The target is ferrous iron transport protein A from Cellulomonas.

Target sequence: MDPVDPALAGVRAYLSHLDGCEVVVRTLSGREYTGPLSCLLSGNVVFVGPSGAAPCIRIDAVESVLLLRGQPGR

Starting antibody Fv, with each chain numbered sequentially: VH: QVQLKQSDAELVKPGASVKISCKASGYTSDFTFAHWVKQKPEQGLDWIGYIFPYLDATKYNEKFKDKVTLTADKSSSTASMHLNSLTSEDSAVYFCKRANDDDQYWGQGTTLTVSS VL: DILMTQSHKFMSTSVGDRVSITCKASQDVYKYVAWYQQKPGRSPKVLIYSASTRYTGVPDRFTGSGSGTDFTLTISNVQSEDLTDYFCQQSLHSPLTFGVGTKLELK

The two are predicted to dock like this:
């Protein structure tokens, strides 16, 4: 796997680190999503919201992530 | 208006396999989750798992992992649940539910009876 | 697995009363709890999600409250059609889990 964009690789890694936590994700469009983070890295997406109901967000559309609650990494 | 139509009730013998389907009409999106829930008489609800059809991504309740396979056919807007190696413990009403963000829709339920 | 406990399997009430149904999570689920109504022979119907947000079309007499581990569904001015089953459900972590339900009956 060739990480062509180091900044994207960094965001992807940080999102993976926050998997299962409650977060605020701001997309490049300026829209914010709040809720439990679930990562599906094989599809380059995350879900932010209640499990099994959350909107699907492309990782490359993520501008910023704020940890609200939970234990990163496990 | 979104409506979920589940397949008809099934009466099957132990050891058989069955496929229960859930067809969406009105509005569907590959982005909506399709959940399956089991309800035995006078018992609570057991979450079986979901499929996210756009990515063909599944998540299973561990207690059903070896019993159930979830699939989706995007062209027909149909989610399906395959149950294998049926026993009397599999007799229940099975519901499908489609969910995305604030929206959710439920099927009418499918009764499965496993009888020797 | 997160256990959702509804301590009362049955509750008696009268039309016009106010009743509160409780649900306790075995660990912190923040606000990610929904309440469902289910009538005999029917599929569940969501009333409340995210602990306190009323689903579209649900009458104002249904209110949800709580966060963390303790959650309450309150029905004010109980109507005859409200005398049925209610389940809480958490959606913070898989597997999604439901309470065993509380049946609201006529006193």
């Amino acid at each position: 796997m060739d990480p062509v964009d180091p900044a994207l690789a960094g965001v992807r890694a940080y999102l993976s680190h926050l998997d299962g936590c409650e977060v605020v994700v701001r997309t490049l469009s300026g829209r914010e999503y709040t809720g439990p983070l679930s990562c599906l890295l094989s599809g380059n997406v995350v879900f932010v919201g209640p499990s099994g109901a959350a909107p699907c967000i492309r990782i490359d559309a993520v501008e910023s992530v704020l940890l609200l609650r939970g234990q990163p990494g496990r | 208006q979104v409506q979920l139509k589940q397949s008809d009730a099934e009466l099957v013998k132990p050891g058989a396999s069955v496929k229960i389907s859930c067809k969406a009409s009105g509005y569907t999106s590959d982005f909506t989750f399709a959940h399956w829930v089991k309800q035995k008489p006078e018992q609570g609800l057991d979450w079986i798992g979901y499929i996210f059809p756009y990515l063909d991504a599944t998540k299973y309740n561990e207690k059903f992992k070896d019993k159930v396979t979830l699939t989706a056919d995007k062209s027909s807007s149909t989610a399906s649940m395959h149950l294998n190696s049926l026993t009397s413990e599999d007799s229940a009403v099975y519901f499908c539910k489609r969910a995305n963000d604030d929206d959710q829709y439920w099927g009418q339920g499918t009764t499965l009876t496993v009888s020797s | 697995d997160i256990l959702m406990t509804q301590s009362h399997k049955f509750m008696s009430t009268s039309v016009g009363d106010r009743v509160s149904i409780t649900c306790k999570a075995s660990q912190d689920v923040y606000k990610y709890v929904a309440w469902y109504q289910q009538k005999p022979g029917r599929s569940p119907k969501v009333l409340i999600y995210s602990a306190s947000t009323r689903y579209t079309g649900v009458p104002d007499r249904f209110t949800g409250s709580g966060s963390g581990t303790d959650f309450t569904l309150t029905i004010s001015n109980v109507q005859s059609e409200d005398l049925t089953d209610y389940f809480c459900q958490q959606s913070l972590h898989s597997p999604l889990t439901f309470g065993v339900g509380t049946k609201l009956e006529l006193k």

All structures and effects on binding described here are computed, and none has been measured.

The first mutant carries light-chain S91T, and predicted affinity is essentially unchanged. In CDR-L3, Ser91 rests against target Pro50 and forms a backbone-to-backbone hydrogen bond with target Ser51. Threonine keeps that bond, which needs no particular side chain. It gives up the Pro50 contact while light-chain Leu96 gains one with Ser51, apparently an even trade. The starting design remains the current lead.

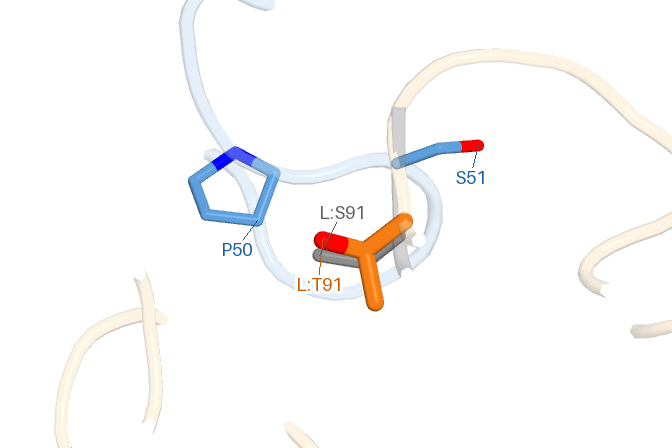
Light-chain S91T beside target Pro50 and Ser51, with the old side chain in gray, the new one in orange and target residues in blue. The close-ups each come from a single predicted structure, whose polar contacts are dashed; some don't hold up in repeat predictions, and the text doesn't count them.

With heavy-chain D101Y, predicted affinity rises. Asp101 of CDR-H3 holds target Ala53 only through a backbone hydrogen bond. Tyrosine preserves it and adds contact with target Pro50, while heavy-chain Phe33 gains contact with target Ala54. An aromatic ring probably suits this uncharged, proline-containing loop better than a carboxylate does. This mutant becomes the current lead.

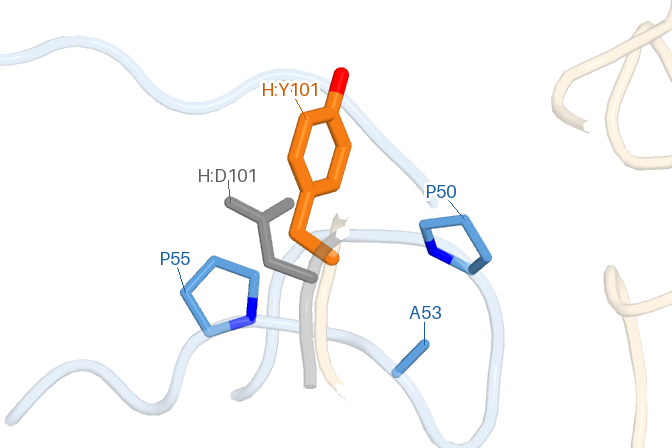
Heavy-chain D101Y with target Pro50, Ala53 and Pro55.

Combining heavy-chain Y50P with light-chain S91R and L92R is expected to hurt badly. In the current lead, these positions meet target Gly52, Ser51 and Pro36, respectively. The mutant yields no reliable model of the complex. Proline could distort CDR-H2, and two long cations could crowd CDR-L3, but their effects cannot be separated.

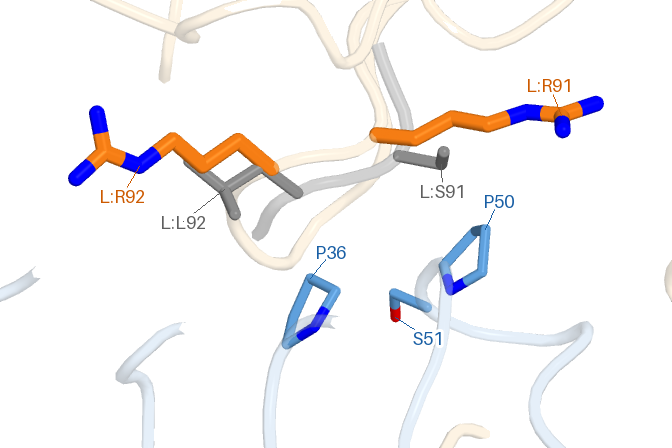
Light-chain S91R and L92R, overlaid on the earlier design's pose, near target Pro36, Pro50 and Ser51.

Light-chain S91Y alone makes predicted affinity fall steeply. Again the binding geometry is too uncertain for new contacts to be assigned. Since the backbone of residue 91 bonds directly to target Ser51, a large ring may be hard to accommodate so close to the target loop. Serine stays.

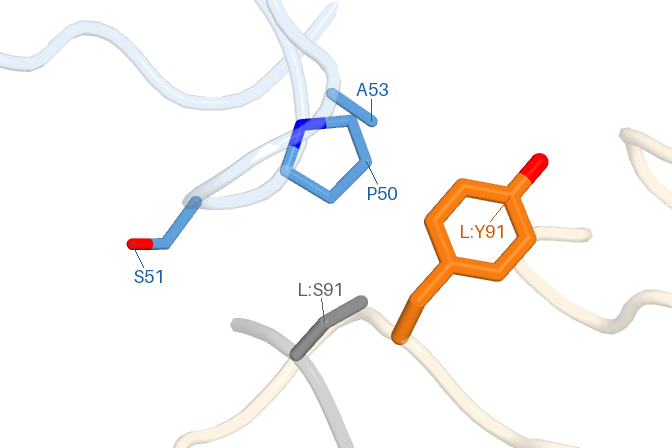
Light-chain S91Y near target Pro50, Ser51 and Ala53.

Heavy-chain F33Y is expected to help. The CDR-H1 ring still lies against target Gly52, Ala53 and Ala54, and the tyrosine adds a hydrogen bond to the Ala54 backbone, plausibly through its hydroxyl. It leaves target Phe47, which heavy-chain Leu55 now contacts in place of target Val45. Heavy-chain Tyr101 also gains contact with target Tyr33 and a hydrogen bond to the backbone of target Thr34, so the benefit may extend beyond the substituted site. This mutant is the new current lead.

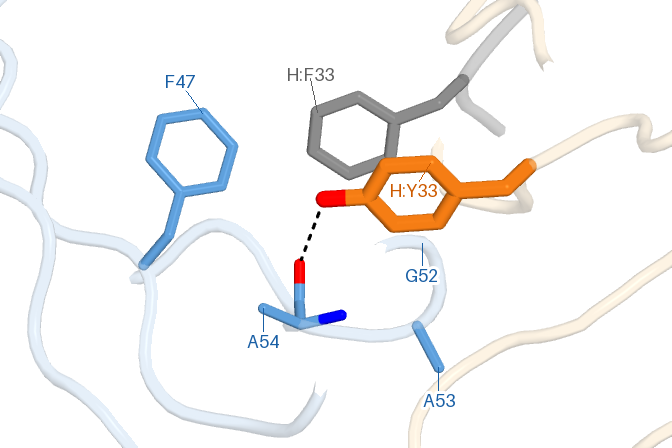
Heavy-chain F33Y with target Phe47, Gly52, Ala53 and Ala54.

Predicted affinity drops sharply when heavy-chain N100K is joined by light-chain K31S and S91E. Lys100 only grazes target Ala53, Ser31 loses the lysine's faint contact with target Thr34, and Glu91 keeps the Ser51 bond while reaching target Pro50. Heavy-chain Tyr101 lets go of target Tyr33 and Thr34, and target Phe47 passes from heavy-chain Leu55 back to heavy-chain Tyr33. That reversal may explain the decline, though it cannot be traced to one substitution.

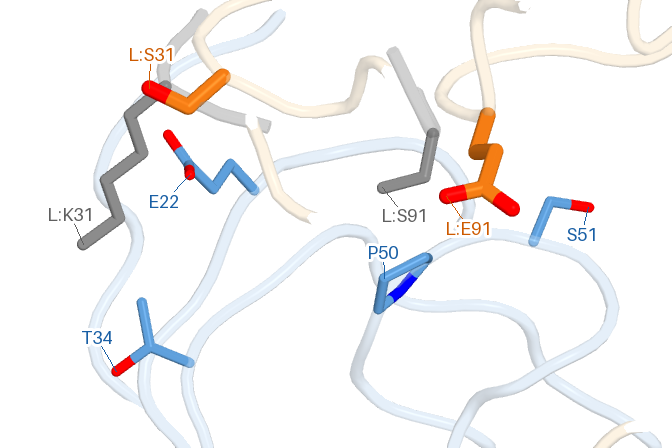
Light-chain S91E and K31S near target Glu22, Thr34, Pro50 and Ser51.

A mutant bearing heavy-chain N100L and Y101I with light-chain Y30H also shows a large fall in predicted affinity. Leu100 is as peripheral as the asparagine was. Ile101 retains target Ala53 and Pro55 but loses Tyr33, Thr34 and Gly49. In CDR-L1, His30 makes hydrogen bonds to target Glu22 and Arg69, yet the pose shifts and the salt bridge between heavy-chain Asp102 and target Arg31 breaks. The new bonds seem unable to offset these losses.

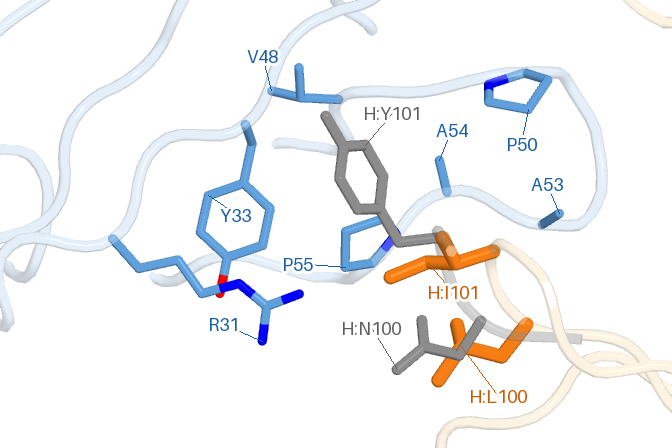
Heavy-chain Y101I and N100L with target Arg31, Tyr33, Pro50, Ala53 and Pro55.

Together, heavy-chain Y33F and F52Y and light-chain L96P are expected to hurt severely. No trustworthy pose emerges. The reversion removes the hydroxyl associated with the bond to target Ala54, the new tyrosine alters a ring that meets target Phe47 and Cys56, and proline constrains CDR-L3 near target Ser51. Any of these could contribute.

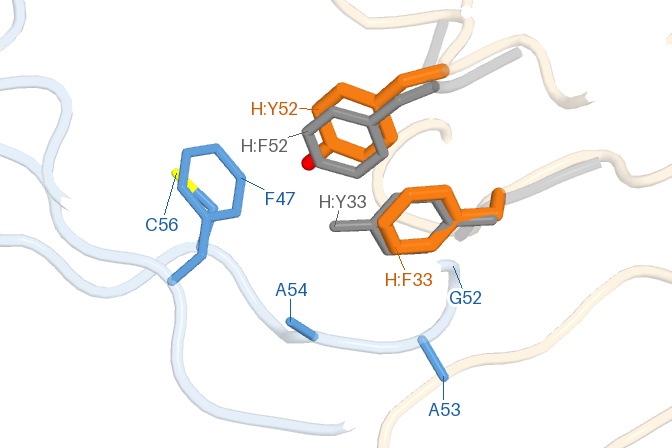
Heavy-chain Y33F and F52Y, overlaid on the earlier design's pose, near target Phe47, Gly52, Ala53, Ala54 and Cys56.

For heavy-chain F52Y by itself, predicted affinity falls a long way. The CDR-H2 ring still contacts target Phe47 and Cys56, but its hydroxyl finds no partner. Elsewhere, heavy-chain Tyr101 loses target Tyr33, heavy-chain Asp102 loses target Arg31, and light-chain Tyr32 loses target Gly35. In this background, the hydroxyl may disturb the overall fit without offering anything in return.

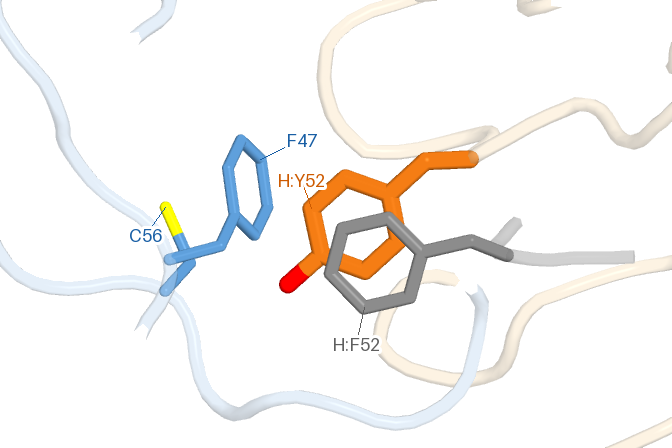
Heavy-chain F52Y with target Phe47 and Cys56.

Heavy-chain N100L, taken singly, lowers predicted affinity. Both side chains merely brush target Ala53, Ala54 and Pro55, so direct contacts do not explain the result. However, neighboring heavy-chain Tyr101 loses target Tyr33 and Thr34, and heavy-chain Leu55 cedes target Phe47 to heavy-chain Tyr33. Asparagine may support the conformation of CDR-H3, and it is retained.

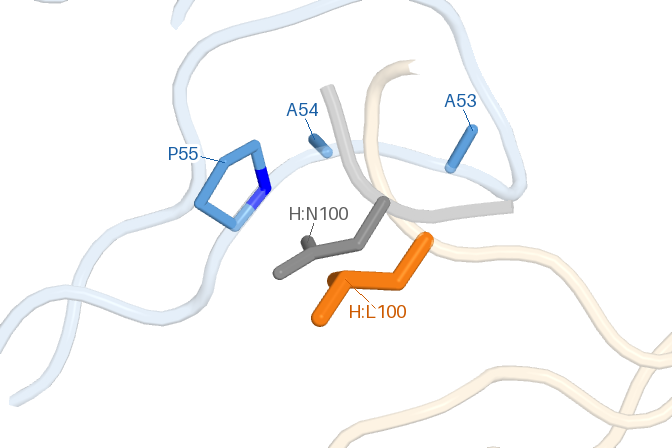
Heavy-chain N100L beside target Ala53, Ala54 and Pro55.

When heavy-chain F52Y and A99S are combined with light-chain Y30W, predicted affinity rises. Tyr52 now forms a hydrogen bond to the backbone of target Cys56 while keeping its ring contacts. Ser99 turns the alanine's marginal contact into a hydrogen bond to the backbone of target Gly52. The broader ring of Trp30 keeps target Glu22 and Arg69 and extends to Cys21 and Pro36. Because F52Y alone was unfavorable, its effect seems to depend on context, and the gain cannot be assigned to any one substitution. All three pass into the current lead.

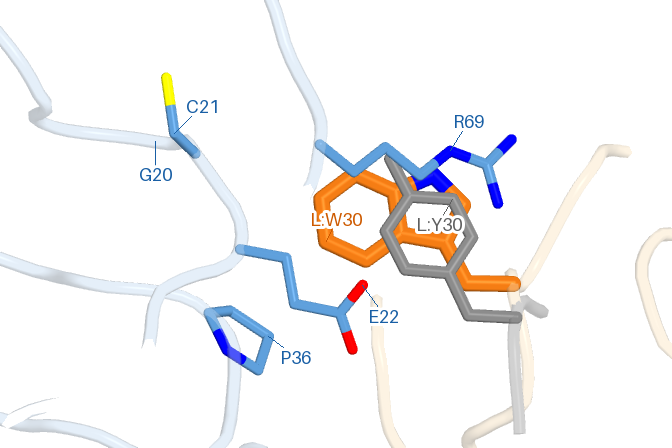
Light-chain Y30W with target Gly20, Cys21, Glu22, Pro36 and Arg69.

Heavy-chain D102Y is expected to hurt. It trades the salt bridge to target Arg31 for contact with target Tyr33. The same exchange of aspartate for tyrosine was favorable one position earlier in CDR-H3, but this carboxylate has a positive partner, and the ion pair appears to be worth more than the ring contact. Asp102 stays.

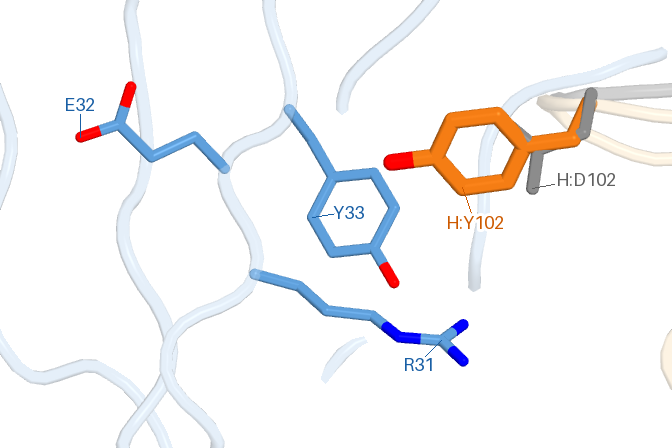
Heavy-chain D102Y near target Arg31, Glu32 and Tyr33.

Predicted affinity declines with heavy-chain Y52K. Tyrosine lies against target Phe47 and Cys56 and bonds to the Cys56 backbone, whereas lysine makes only glancing contact with Phe47. A flexible, charged chain is probably a poor replacement for a flat ring on this nonpolar strand surface.

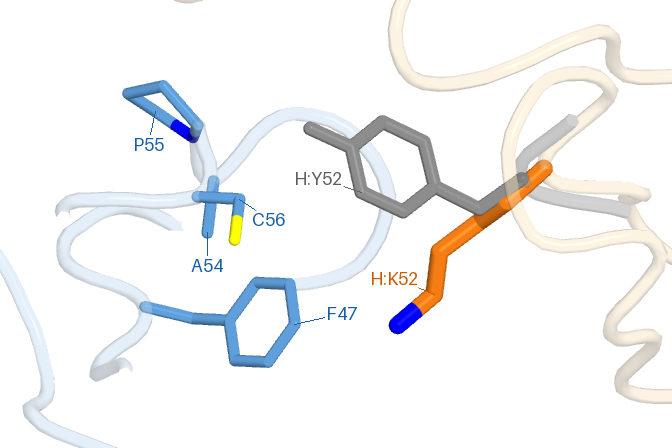
Heavy-chain Y52K with target Phe47, Ala54, Pro55 and Cys56.

Introduced into the current lead, heavy-chain N100L again reduces predicted affinity. This time leucine makes real contact with target Pro55, where asparagine only skimmed Ala53, but the salt bridge from heavy-chain Asp102 to target Arg31 disappears. In both backgrounds, a nearby CDR-H3 residue loses an interaction, which suggests that position 100 matters indirectly.

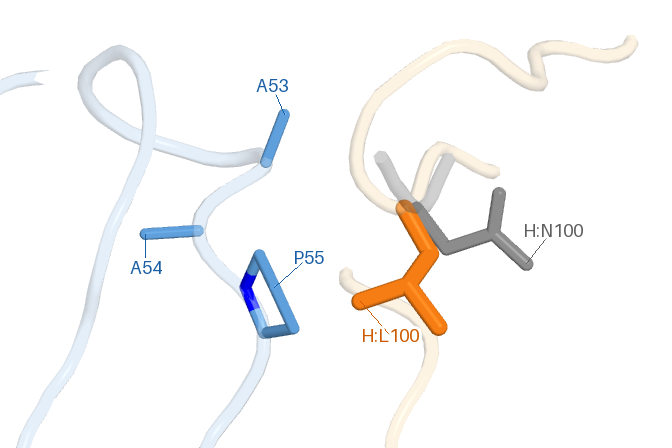
Heavy-chain N100L near target Ala53, Ala54 and Pro55.

A large drop in predicted affinity follows heavy-chain Y101H. Histidine keeps the backbone bond to target Ala53 and the contact with Pro55, but loses both target Tyr33 and the hydrogen bond to the Thr34 backbone. Aromatic character alone thus seems insufficient: the longer reach and terminal hydroxyl of tyrosine probably let it link the target's loop to the nearby strand.

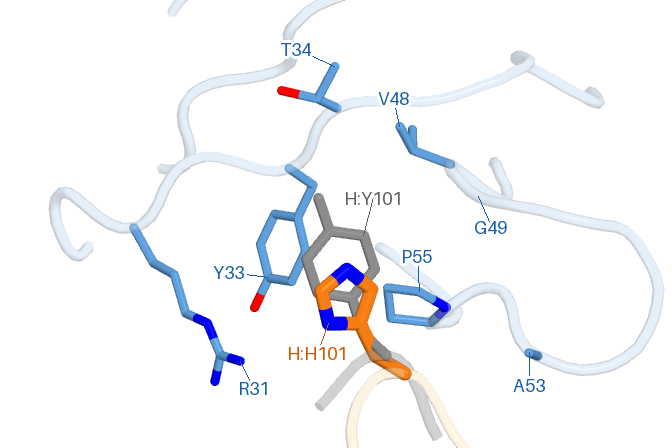
Heavy-chain Y101H with target Arg31, Tyr33, Thr34, Ala53 and Pro55.

Heavy-chain N100L with light-chain W30Y and S94G is expected to hurt considerably. Tyr30 retains target Glu22 and Arg69 but gives up Cys21 and Pro36, while Gly94 and Leu100 touch the target only lightly. Heavy-chain Tyr101 again releases target Tyr33 and Thr34. The fall exceeds that for N100L alone, consistent with a useful role for tryptophan, although S94G may share responsibility.

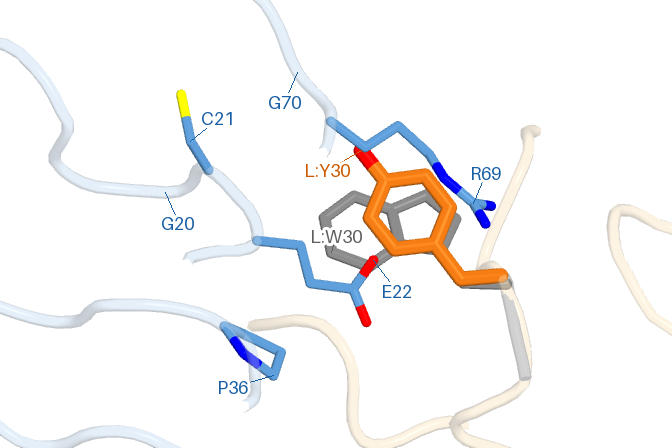
Light-chain W30Y beside target Cys21, Glu22, Pro36 and Arg69.

Predicted affinity also falls sharply for heavy-chain Y50H and N100L with light-chain W30Y. His50 scarcely reaches target Gly52, which the tyrosine contacted firmly. The losses at light-chain position 30 and heavy-chain Tyr101 recur. Heavy-chain Lys59 gains a hydrogen bond to target Ser38 and light-chain His93 meets target Gly20, but these additions apparently fail to compensate. The current lead is unchanged.

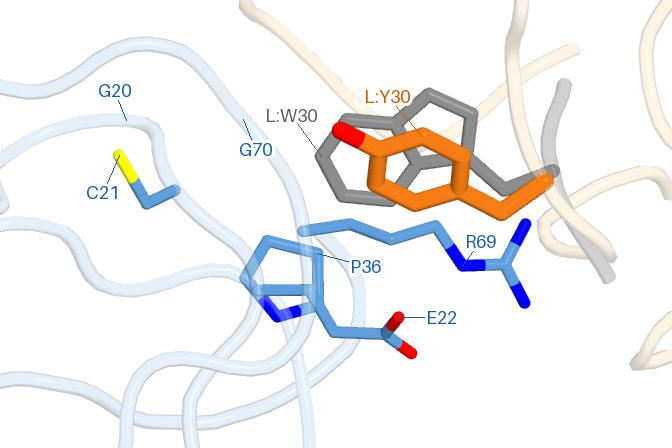
Light-chain W30Y among target Gly20, Cys21, Glu22, Pro36 and Arg69.

With light-chain S91F, predicted affinity falls. Phenylalanine keeps the backbone bond to target Ser51 and adds contact with Pro50, but light-chain Trp30 loses target Cys21. A ring can evidently be modelled here, though perhaps only by displacing CDR-L1 slightly. Along with the threonine and tyrosine mutants, this points to a preference for a small side chain.

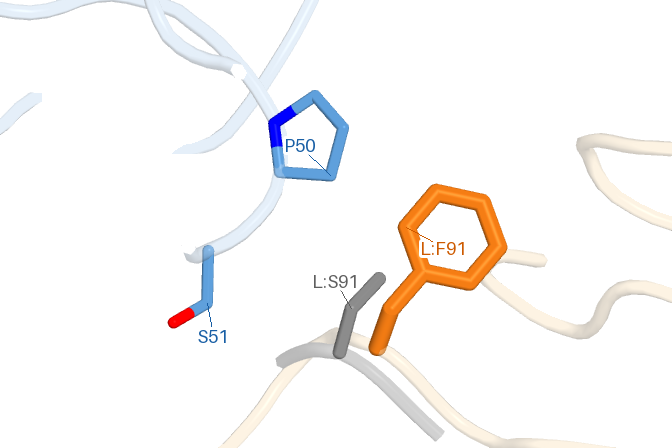
Light-chain S91F with target Pro50 and Ser51.

The best design overall carries heavy-chain F33Y, F52Y, A99S and D101Y with light-chain Y30W. Its interface is modelled with confidence, and its predicted affinity is far above that of the starting antibody.

Final sequence: VH: QVQLKQSDAELVKPGASVKISCKASGYTSDFTYAHWVKQKPEQGLDWIGYIYPYLDATKYNEKFKDKVTLTADKSSSTASMHLNSLTSEDSAVYFCKRSNYDDQYWGQGTTLTVSS VL: DILMTQSHKFMSTSVGDRVSITCKASQDVWKYVAWYQQKPGRSPKVLIYSASTRYTGVPDRFTGSGSGTDFTLTISNVQSEDLTDYFCQQSLHSPLTFGVGTKLELK

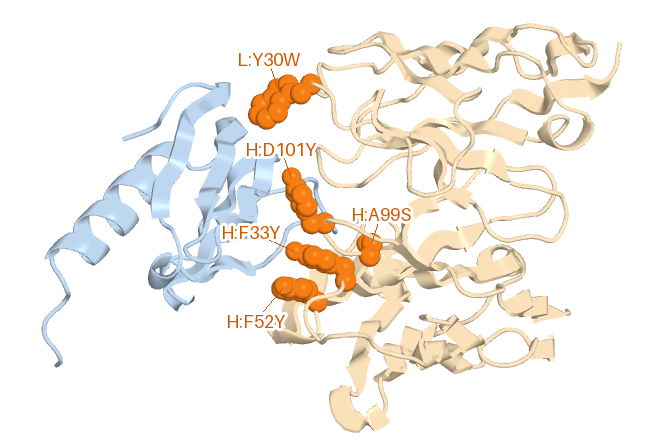
The final complex, with the target in pale blue, the antibody in pale orange and side chains that differ from the start as orange spheres.

The predictions favor a binder that surrounds the target loop from Gly49 to Pro55 and satisfies its exposed backbone. Tyrosines at heavy-chain positions 33 and 101 are the best supported choices, each pairing ring contacts with a hydrogen bond to the target's main chain. Heavy-chain His35, Tyr50 and Ser99 converge on target Gly52, while a small residue at light-chain position 91 bonds through its backbone to target Ser51.

On the adjoining strands, the models favor an aromatic ring at heavy-chain position 52 against target Phe47 and Cys56, with heavy-chain Leu55 alongside. Tyrosine there is supported only in company with heavy-chain Ser99 and light-chain Trp30. That tryptophan, with light-chain Tyr32 and Leu92, covers the patch around target Glu22 and Pro36. Aspartates at heavy-chain position 102 and light-chain position 28 pair with target Arg31 and Arg69, respectively.

The predictions argue against bulky rings at light-chain position 91 and, in the heavy chain, against lysine at 52, leucine at 100, a shorter side chain in place of Tyr101, and loss of the charge at 102. A new contact tends to be favored only when the interactions around it survive.